Designing a minibinder against MobC

A lone cysteine lay among the leucines, isoleucines and aromatic rings of a helical site on MobC, a plasmid mobilization relaxosome protein from Oscillospiraceae. Every structure and every verdict on binding here came from computation, with nothing measured at the bench.

The target: MSRNIVRHLRFSKSEYEAVSRKASYLKMPKGRFIRKIAVQGNMKRYDLYELRKITRAFNYCGDSLGQIRKIAETEKSEYLPEIENLQDRFLNISKSFEKEIKKLRPNVLL

The starting minibinder, 88 residues long: MDDKEKKLLKKLLKELEPLVKQKGISKKIKKEIRKLMKNIIKLAKLLMKFGGDFDKELEKWLKKVWKEIEKDEEEDEEEEEEEEEEED

The predicted pose of the binder on its target:
């Protein structure tokens, strides 16, 4: 199979080092690595352990906000509406992250 | 990973900072807000690590916020110890 089309790409030092590191990890030539990522569009290797840590951290924050709201309700704090607004906004961040993670399932390495 | 989540967490953290210092909020709520702020910082660091994106300015700012939280916690602990000693 012939590869007759040539394109020149410029990289920053940090971009090239990142590409080199990832290609080396997969024991793959850089050119092949770049083409494969660009064509398939699914680039990141995901560590399920790291995803679980992030999910747990989101849950800890949500639980903490829930506890703050509960205390503010019990004390009839004048800041309860602000705390409720913060809780709602955090929930939206958490839902946004969950949507991003669902786009990655199943997590498949190239 | 999308930078949107990191930006929103930074904004949330900036909104929590003044609440910790608000006199109308009880010490019990302030303690819980500080725990939340620490967990948000940990979450932001995890998101930076997971995404492979390094943001030097964000990391420096998170470190500064973390140190301020620890200072506030130390001051509250000293006040609680003084109050207990006065009651004895």
């Amino acid at each position: 199979m012939s590869r007759n089309i040539v394109r020149h790409l410029r990289f920053s030092k940090s971009e090239y080092e990142a590409v080199s590191r990832k290609a080396s990890y997969l024991k793959m030539p850089k050119g092949r690595f770049i083409r494969k990522i660009a064509v398939q569009g699914n680039m990141k290797r995901y560590d399920l352990y790291e995803l679980r840590k992030i999910t747990r951290a989101f849950n800890y924050c949500g639980d903490s906000l829930g506890q703050i709201r509960k205390i503010a309700e019990t004390e009839k704090s004048e800041y309860l509406p602000e705390i409720e607004n913060l809780q709602d906004r955090f929930l939206n961040i958490s839902k946004s992250f969950e949507k991003e993670i669902k786009k990655l399932r199943p997590n498949v390495l190239l | 990973m999308d930078d949107k989540e990191k930006k929103l967490l930074k904004k949330l953290l900036k909104e929590l900072e003044p609440l910790v210092k608000q006199k109308g909020i009880s010490k019990k709520i302030k303690k819980e807000i500080r725990k939340l702020m620490k967990n948000i910082i940990k979450l932001a660091k995890l998101l930076m690590k997971f995404g492979g994106d390094f943001d030097k300015e964000l990391e420096k700012w998170l470190k500064k916020v973390w140190k301020e939280i620890e200072k506030d916690e130390e001051e509250d602990e000293e006040e609680e110890e003084e109050e207990e000693e006065e009651e004895d």

The binder laid two helices and their connecting loop across the site. Each candidate carried mutations in the binder and was compared with the baseline, the best design up to that point.

Candidate 1. Ile29Tyr/Phe50Ile changed both ends of the second helix's binding face. Ile29 had touched target Ile71 and Ala72, and Phe50 target Tyr46, Leu51 and Ile54. The candidate was far less likely to bind, by the model, and had no reliable pose. Tyrosine may have crowded one end, or isoleucine underfilled the other.

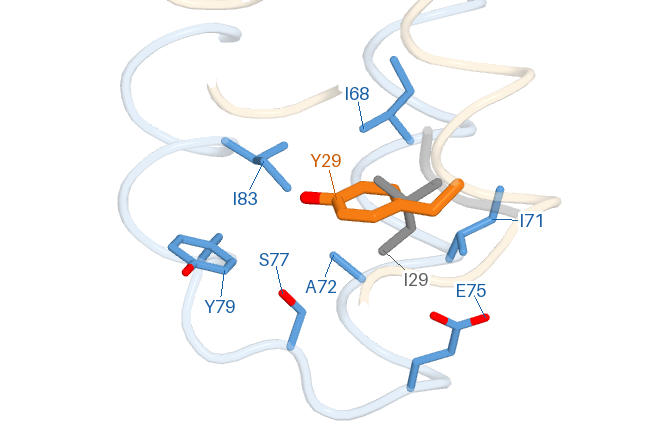
Ile29Tyr near target Ile71, Ala72 and Tyr79, with the old side chain gray, the new one orange and target residues blue. Only one of the repeated predictions is pictured each time, with dashes for its possible hydrogen bonds; the text follows the consensus of the predictions, so the two can differ.

Candidate 2. Glu15Asp/Gln22Glu altered the first helix and the loop. Glu15 had touched target Leu86 and formed a salt bridge with Arg89, while Gln22 lay against target Tyr79 and hydrogen-bonded to it. The pair was predicted to strengthen binding and became the baseline. Asp15 kept the bridge but left Leu86, Glu22 kept both interactions with Tyr79, and binder Leu12 gained Arg89. The shorter acid may have let Arg89 settle against Leu12, though neither mutation could take sole credit.

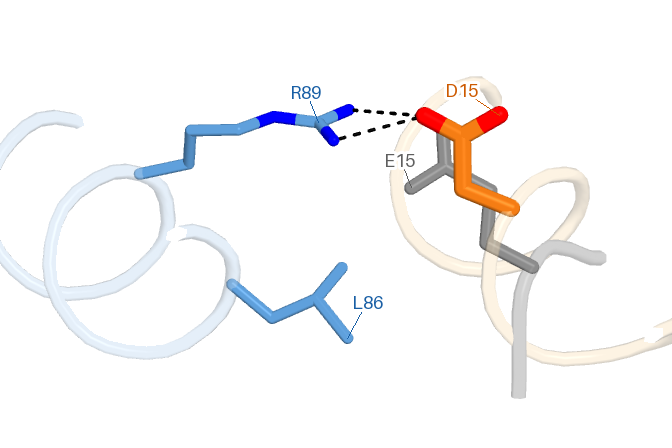
Glu15Asp beside target Leu86 and Arg89.

Candidate 3. Asp15Glu/Leu47Asn lengthened the acid paired with target Arg89 and replaced a leucine touching target Ile54 and Phe97. This was a far poorer predicted binder, with no trustworthy placement. Since the starting design had accommodated Glu15, the likelier cause was a polar asparagine between hydrophobic side chains.

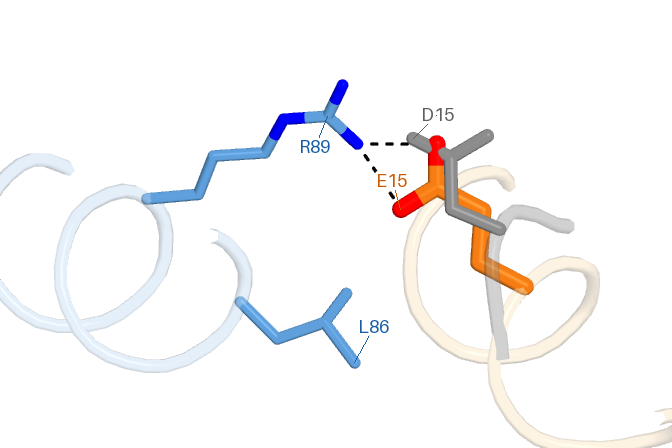
Asp15Glu beside target Leu86 and Arg89.

Candidate 4. Leu36Met/Leu46Lys changed the second helix. Leu36 had nestled among target Cys61, Ser64, Leu65 and Ile68, and Leu46 against target Lys53 and Ile54. Predicted binding weakened sharply. Met36 traded Ile68 for Phe90, and Lys46 touched only Ala57. Losing the Ile54 contact and bringing a positive charge near Lys53 may both have hurt.

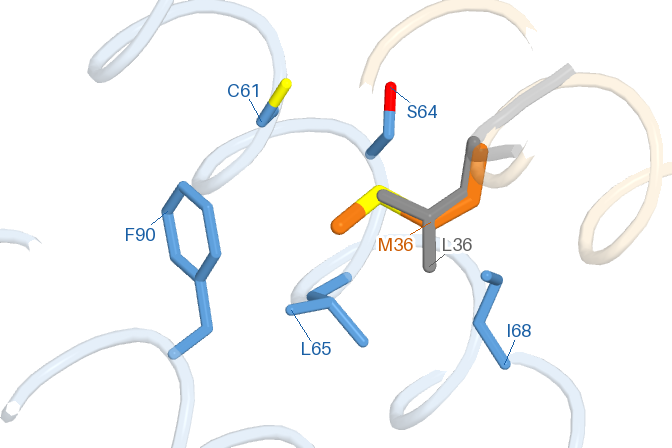
Leu36Met among target Cys61, Ser64, Leu65, Ile68 and Phe90.

Candidate 5. Leu9Met/Gly24Val replaced a first-helix leucine touching target Phe90 and Ile93, and a loop glycine grazing target Tyr79. The model rated it less likely to bind. Met9 kept leucine's partners and Val24 brushed target Glu78, but binder Glu5 lost Ile93 and its hydrogen bond to Ser96, and Leu12 lost Arg89. Either mutation might have nudged the first helix.

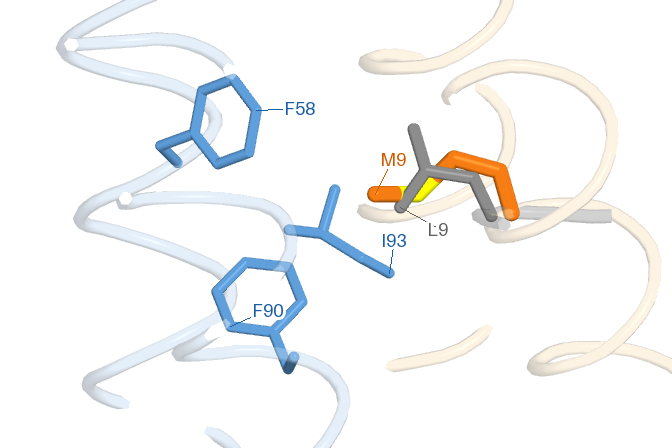
Leu9Met near target Phe58, Phe90 and Ile93.

Candidate 6. Glu5Ile/Asn39Ser touched both helices. Glu5 had rested on target Ile93 and Phe97 and hydrogen-bonded to Ser96, despite the like charge of Glu100 nearby. Asn39 had only skimmed target Tyr60 and Cys61. The result was a poorer predicted binder. Ser39 met Tyr60, while Ile5 retained only Phe97, suggesting that glutamate's reach and polar tip had been useful.

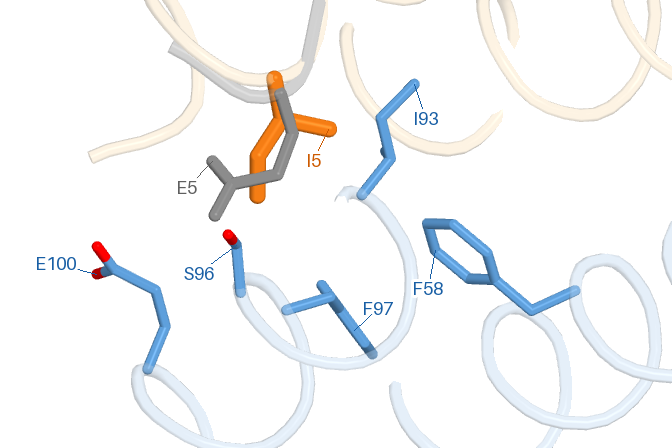
Glu5Ile near target Ile93, Ser96, Phe97 and Glu100.

Candidate 7. Glu5Asn/Leu46Trp replaced the same glutamate, beside target Ile93, Ser96 and Phe97, and the leucine against target Lys53 and Ile54. Together they were predicted to weaken binding. Asn5 hardly reached the target, and Trp46 exchanged Ile54 for Ala57. One side chain was plausibly too short and the other too bulky.

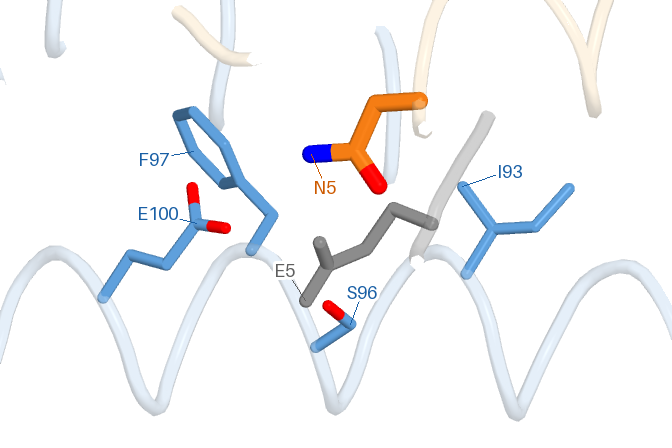
Glu5Asn near target Ile93, Ser96, Phe97 and Glu100.

Candidate 8. Gly24Lys/Leu36Met changed the glycine near target Tyr79 and the leucine in the target's Cys61 to Ile68 patch. By the model, binding became less likely. Yet Lys24 formed a salt bridge with target Glu78, and Met36 kept all of leucine's partners and added Phe90. The contacts did not explain the decline, though the loop may have needed glycine's backbone freedom.

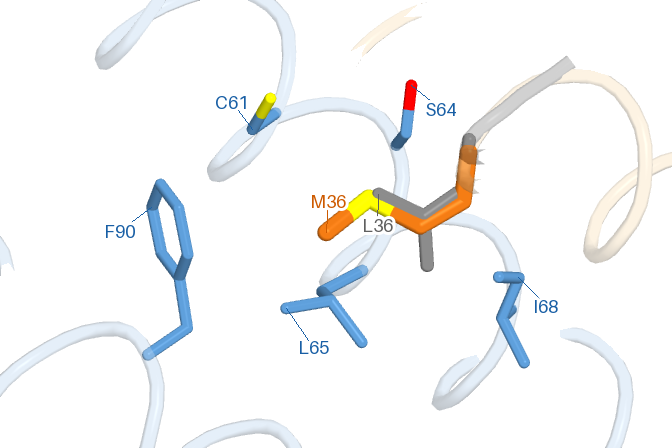
Leu36Met among target Cys61, Leu65, Ile68 and Phe90, with the old binder overlaid on the new pose.

Candidate 9. Leu36Ala/Leu46Met replaced the leucines facing target Cys61 to Ile68 and target Lys53 and Ile54. Predicted binding was about the same, and the baseline stayed. Ala36 touched only Ser64 and binder Glu32 lost Ile68, but binder Asn39 and Ile40 closed on Cys61, with Asn39 hydrogen-bonding to Ser64. Met46 held Ile54 and added Ala57. Neighbors apparently compensated for the small alanine.

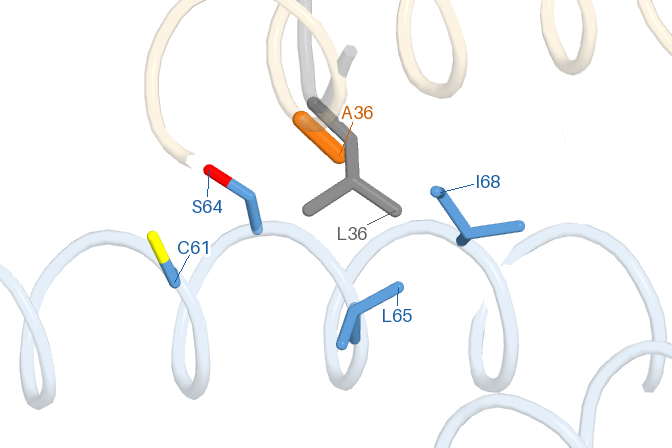
Leu36Ala among target Cys61, Ser64, Leu65 and Ile68.

Candidate 10. Gly24Ser/Leu46Asp swapped the glycine skimming target Tyr79 and the leucine on target Lys53 and Ile54. It was a much poorer predicted binder. Ser24 hydrogen-bonded to Tyr79, and Asp46 formed a salt bridge with Lys53 but lost Ile54 and sat near the like-charged target Glu50. The new polar bonds probably could not repay the lost hydrophobic contact.

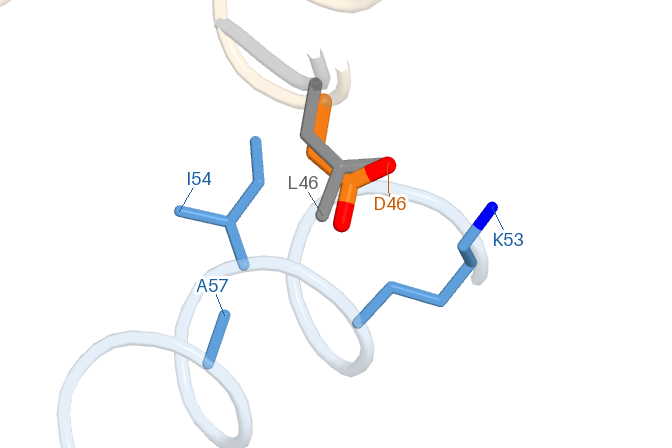
Leu46Asp near target Lys53, Ile54 and Ala57.

Candidate 11. Ile33Val/Phe50Asp trimmed a second-helix contact with target Ile68 and replaced the ring that, in this baseline, touched target Glu50, Leu51, Ile54 and Ile101. The model found binding far less likely and settled on no dependable pose. A charge in the ring's largely hydrophobic berth seemed a greater disturbance than valine's missing carbon.

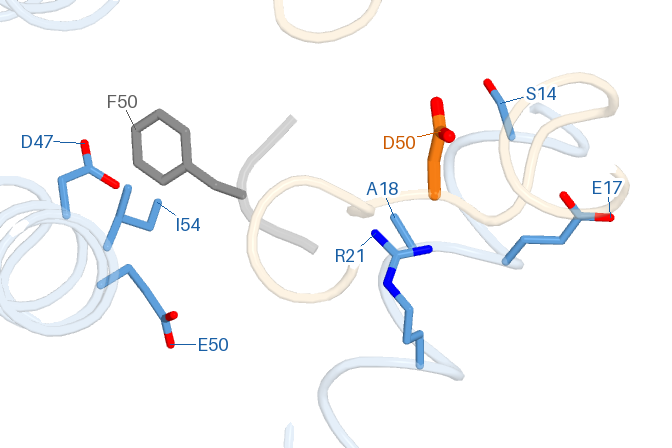
Phe50Asp near target Asp47, Glu50 and Ile54, with the variant overlaid on the earlier design's pose.

Candidate 12. Leu9Trp/Leu12Ala changed neighboring turns of the first helix. Leu9 had touched target Phe90 and Ile93, and Leu12 target Leu86, Arg89 and Phe90. These mutations were predicted to weaken binding greatly. Trp9 kept only Ile93 and Ala12 made no lasting contact, while binder Glu5 lost Ile93 and Leu43 lost Phe90. Uncovering Phe90 was probably costly.

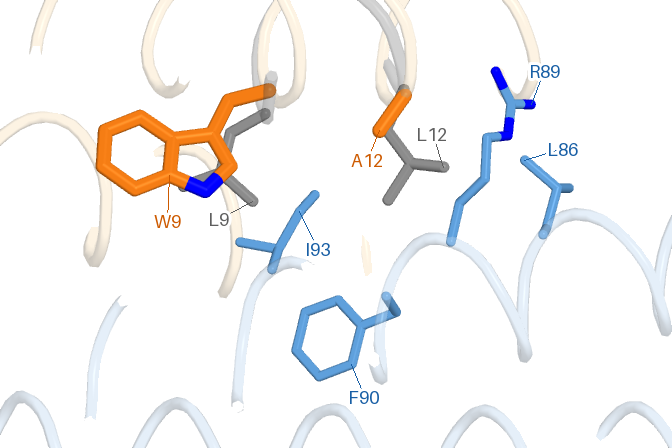
Leu9Trp/Leu12Ala facing target Leu86, Arg89, Phe90 and Ile93.

Candidate 13. Ser26Asp/Ile40Glu replaced a loop serine hydrogen-bonded to target Glu75 and a second-helix isoleucine just reaching target Cys61. A far poorer predicted binder resulted. Asp26 faced Glu75 with a like charge, Glu40 grazed Cys61 and Phe90, and binder Leu9 lost Phe90 and Ile93. Repulsion at the loop and an acid near the hydrophobic center were both plausible causes.

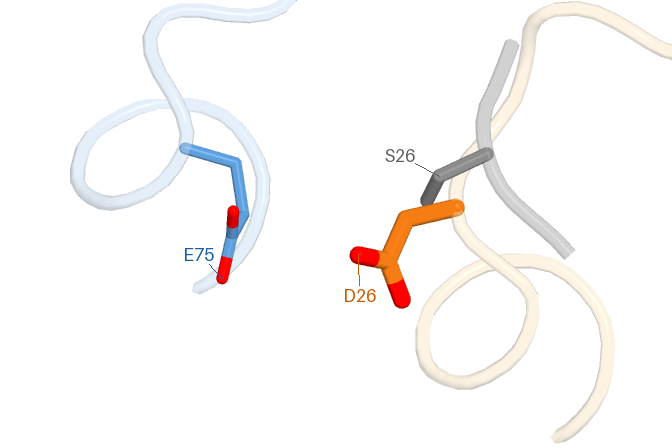
Ser26Asp beside target Glu75.

Candidate 14. Met1Ser/Ile29Met changed the first residue, which had touched target Phe97, and the isoleucine then against target Ile71, Ala72 and Glu75. This candidate was more likely to bind, by the model, and became the baseline. Ser1 made a backbone hydrogen bond to target Glu100, and Met29 traded Glu75 for Ile68, although binder Leu19 lost target Glu82. Flexible methionine may have fitted the hydrophobic patch better, but its share of the gain was not isolated.

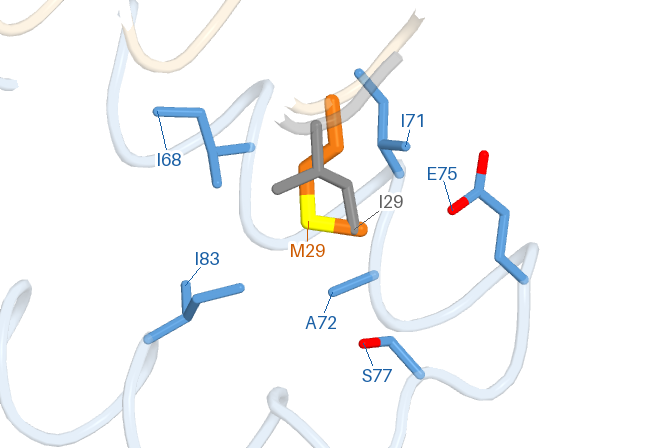
Ile29Met near target Ile68, Ile71, Ala72 and Glu75.

Candidate 15. Leu9Gln/Leu36Ile replaced the leucines on target Phe90 and Ile93 and on target Cys61, Ser64, Leu65 and Ile68. Predicted binding fell steeply, and no credible pose emerged. A polar amide against Phe90 was a likely liability, and isoleucine's branching near the backbone may have added to it.

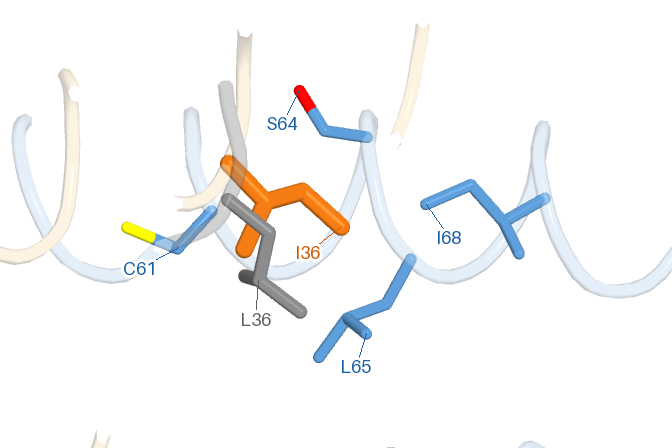
Leu36Ile among target Cys61, Ser64, Leu65 and Ile68.

Candidate 16. Leu36Trp/Leu43Asp changed the leucine in the target's Cys61 to Ile68 patch and another enclosed by target Ala57, Phe58, Cys61 and Phe90. It was much less likely to bind, by the model, which could not place it with confidence. Burying aspartate was probably expensive, and tryptophan may have been too large.

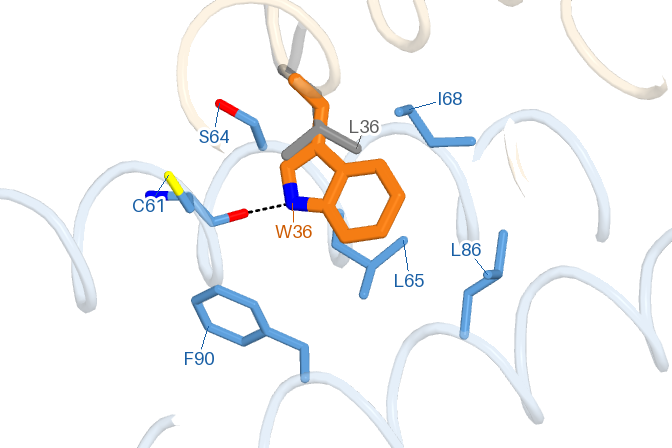
Leu36Trp among target Cys61, Leu65, Ile68, Leu86 and Phe90.

Candidate 17. Glu5Asp/Leu43Phe shortened the acid on target Ile93, Ser96 and Phe97 and enlarged the leucine among target Ala57, Phe58, Cys61 and Phe90. The pair was predicted to weaken binding. Asp5 kept only the Ser96 hydrogen bond, and Phe43 traded Cys61 and Phe90 for Ile54 and Phe97. Binder Asn39 and Phe50 gained contacts, but Ser1, Leu9 and Leu12 lost Glu100, Phe90 and Arg89 respectively, suggesting a loosened first helix.

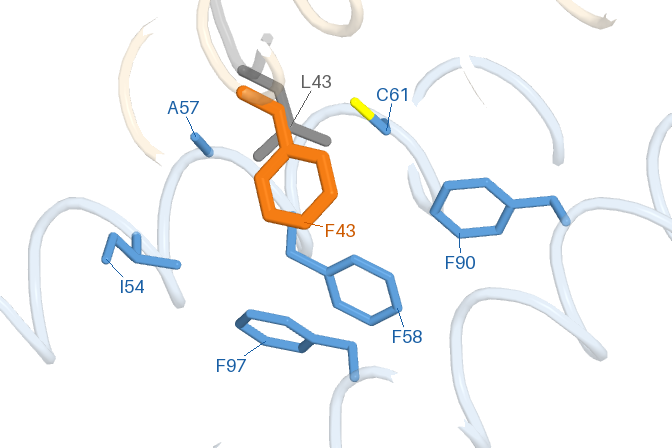
Leu43Phe among target Ile54, Ala57, Phe58, Cys61, Phe90 and Phe97.

Candidate 18. Leu36Phe/Asn39Tyr put rings in place of the leucine on target Cys61, Ser64, Leu65 and Ile68 and the asparagine skimming target Tyr60, Cys61 and Ser64. It was about as likely to bind, by the model, so the baseline stood. Phe36 kept leucine's partners, Tyr39 pressed closer to asparagine's, and binder Ile40 gained Cys61 and Phe90. Binder Glu32 lost Ile68, perhaps offsetting those gains.

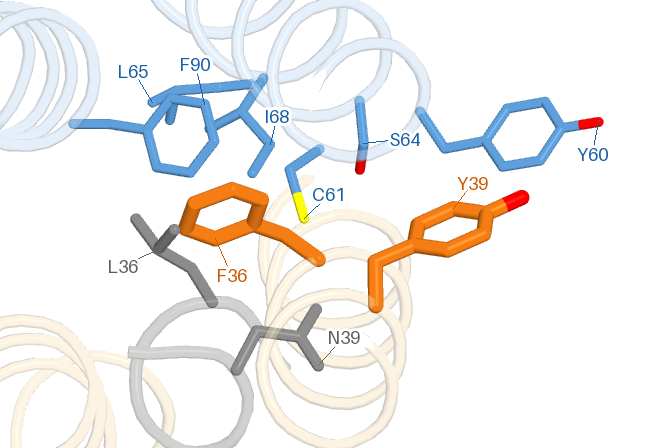
Leu36Phe/Asn39Tyr near target Tyr60, Cys61, Ser64, Leu65 and Ile68.

Candidate 19. Leu36Phe/Leu46Val replaced the leucines facing target Cys61 to Ile68 and target Lys53 and Ile54. Predicted binding was essentially unchanged, and the baseline held. Phe36 kept its predecessor's contacts and added a backbone hydrogen bond to Ser64, while Val46 retained Ile54. Binder Leu16, Leu19 and Met29 gained target Leu86, Glu82 and Ile83 respectively, but Glu32 again lost Ile68. The packing seemed rearranged more than improved.

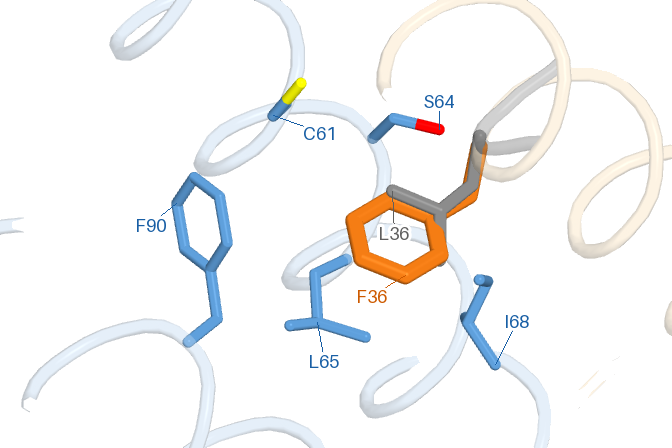
Leu36Phe among target Cys61, Ser64, Leu65, Ile68 and Phe90.

The best design was candidate 14, carrying Met1Ser/Glu15Asp/Gln22Glu/Ile29Met. It was a better predicted binder than the start, with a confidently modelled interface.

Its sequence: SDDKEKKLLKKLLKDLEPLVKEKGISKKMKKEIRKLMKNIIKLAKLLMKFGGDFDKELEKWLKKVWKEIEKDEEEDEEEEEEEEEEED

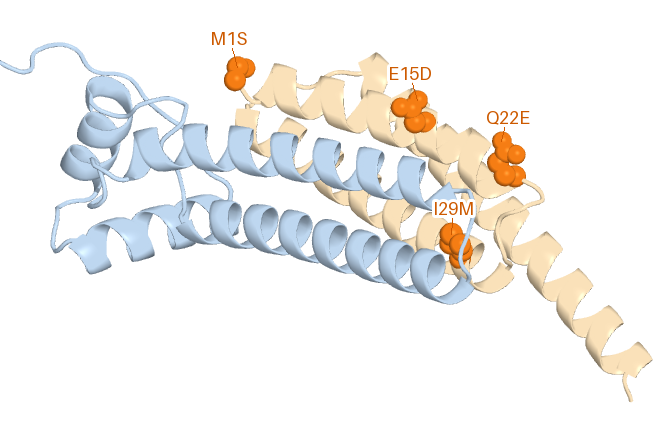
The final complex, with the target pale blue, the binder pale orange and side chains that differ from the start as orange spheres.

What did this target want? With mutations always paired, the lessons were inferences. The predictions favored a hydrophobic center: binder Leu9 and Leu12 over target Phe90, Leu43 against target Phe58 and Cys61, and Leu47 and Phe50 around target Ile54. Candidates with polar or charged replacements there fared far worse. Binder position 46 suited a moderate hydrophobic side chain that held Ile54, namely leucine, methionine or valine. Position 36 accepted leucine, phenylalanine or alanine, although candidates with methionine, isoleucine or tryptophan there all declined.

Around that center, the predictions favored binder Met29 on target Ile68 and Ile71, Glu5 reaching target Ser96 and Phe97, Asp15 with target Arg89, Glu22 with target Tyr79, Ser26 with target Glu75, and Ser1 near target Glu100. They argued against replacing the loop's Gly24, facing target Glu75 with an acid, or giving up hydrophobic contact for a new salt bridge.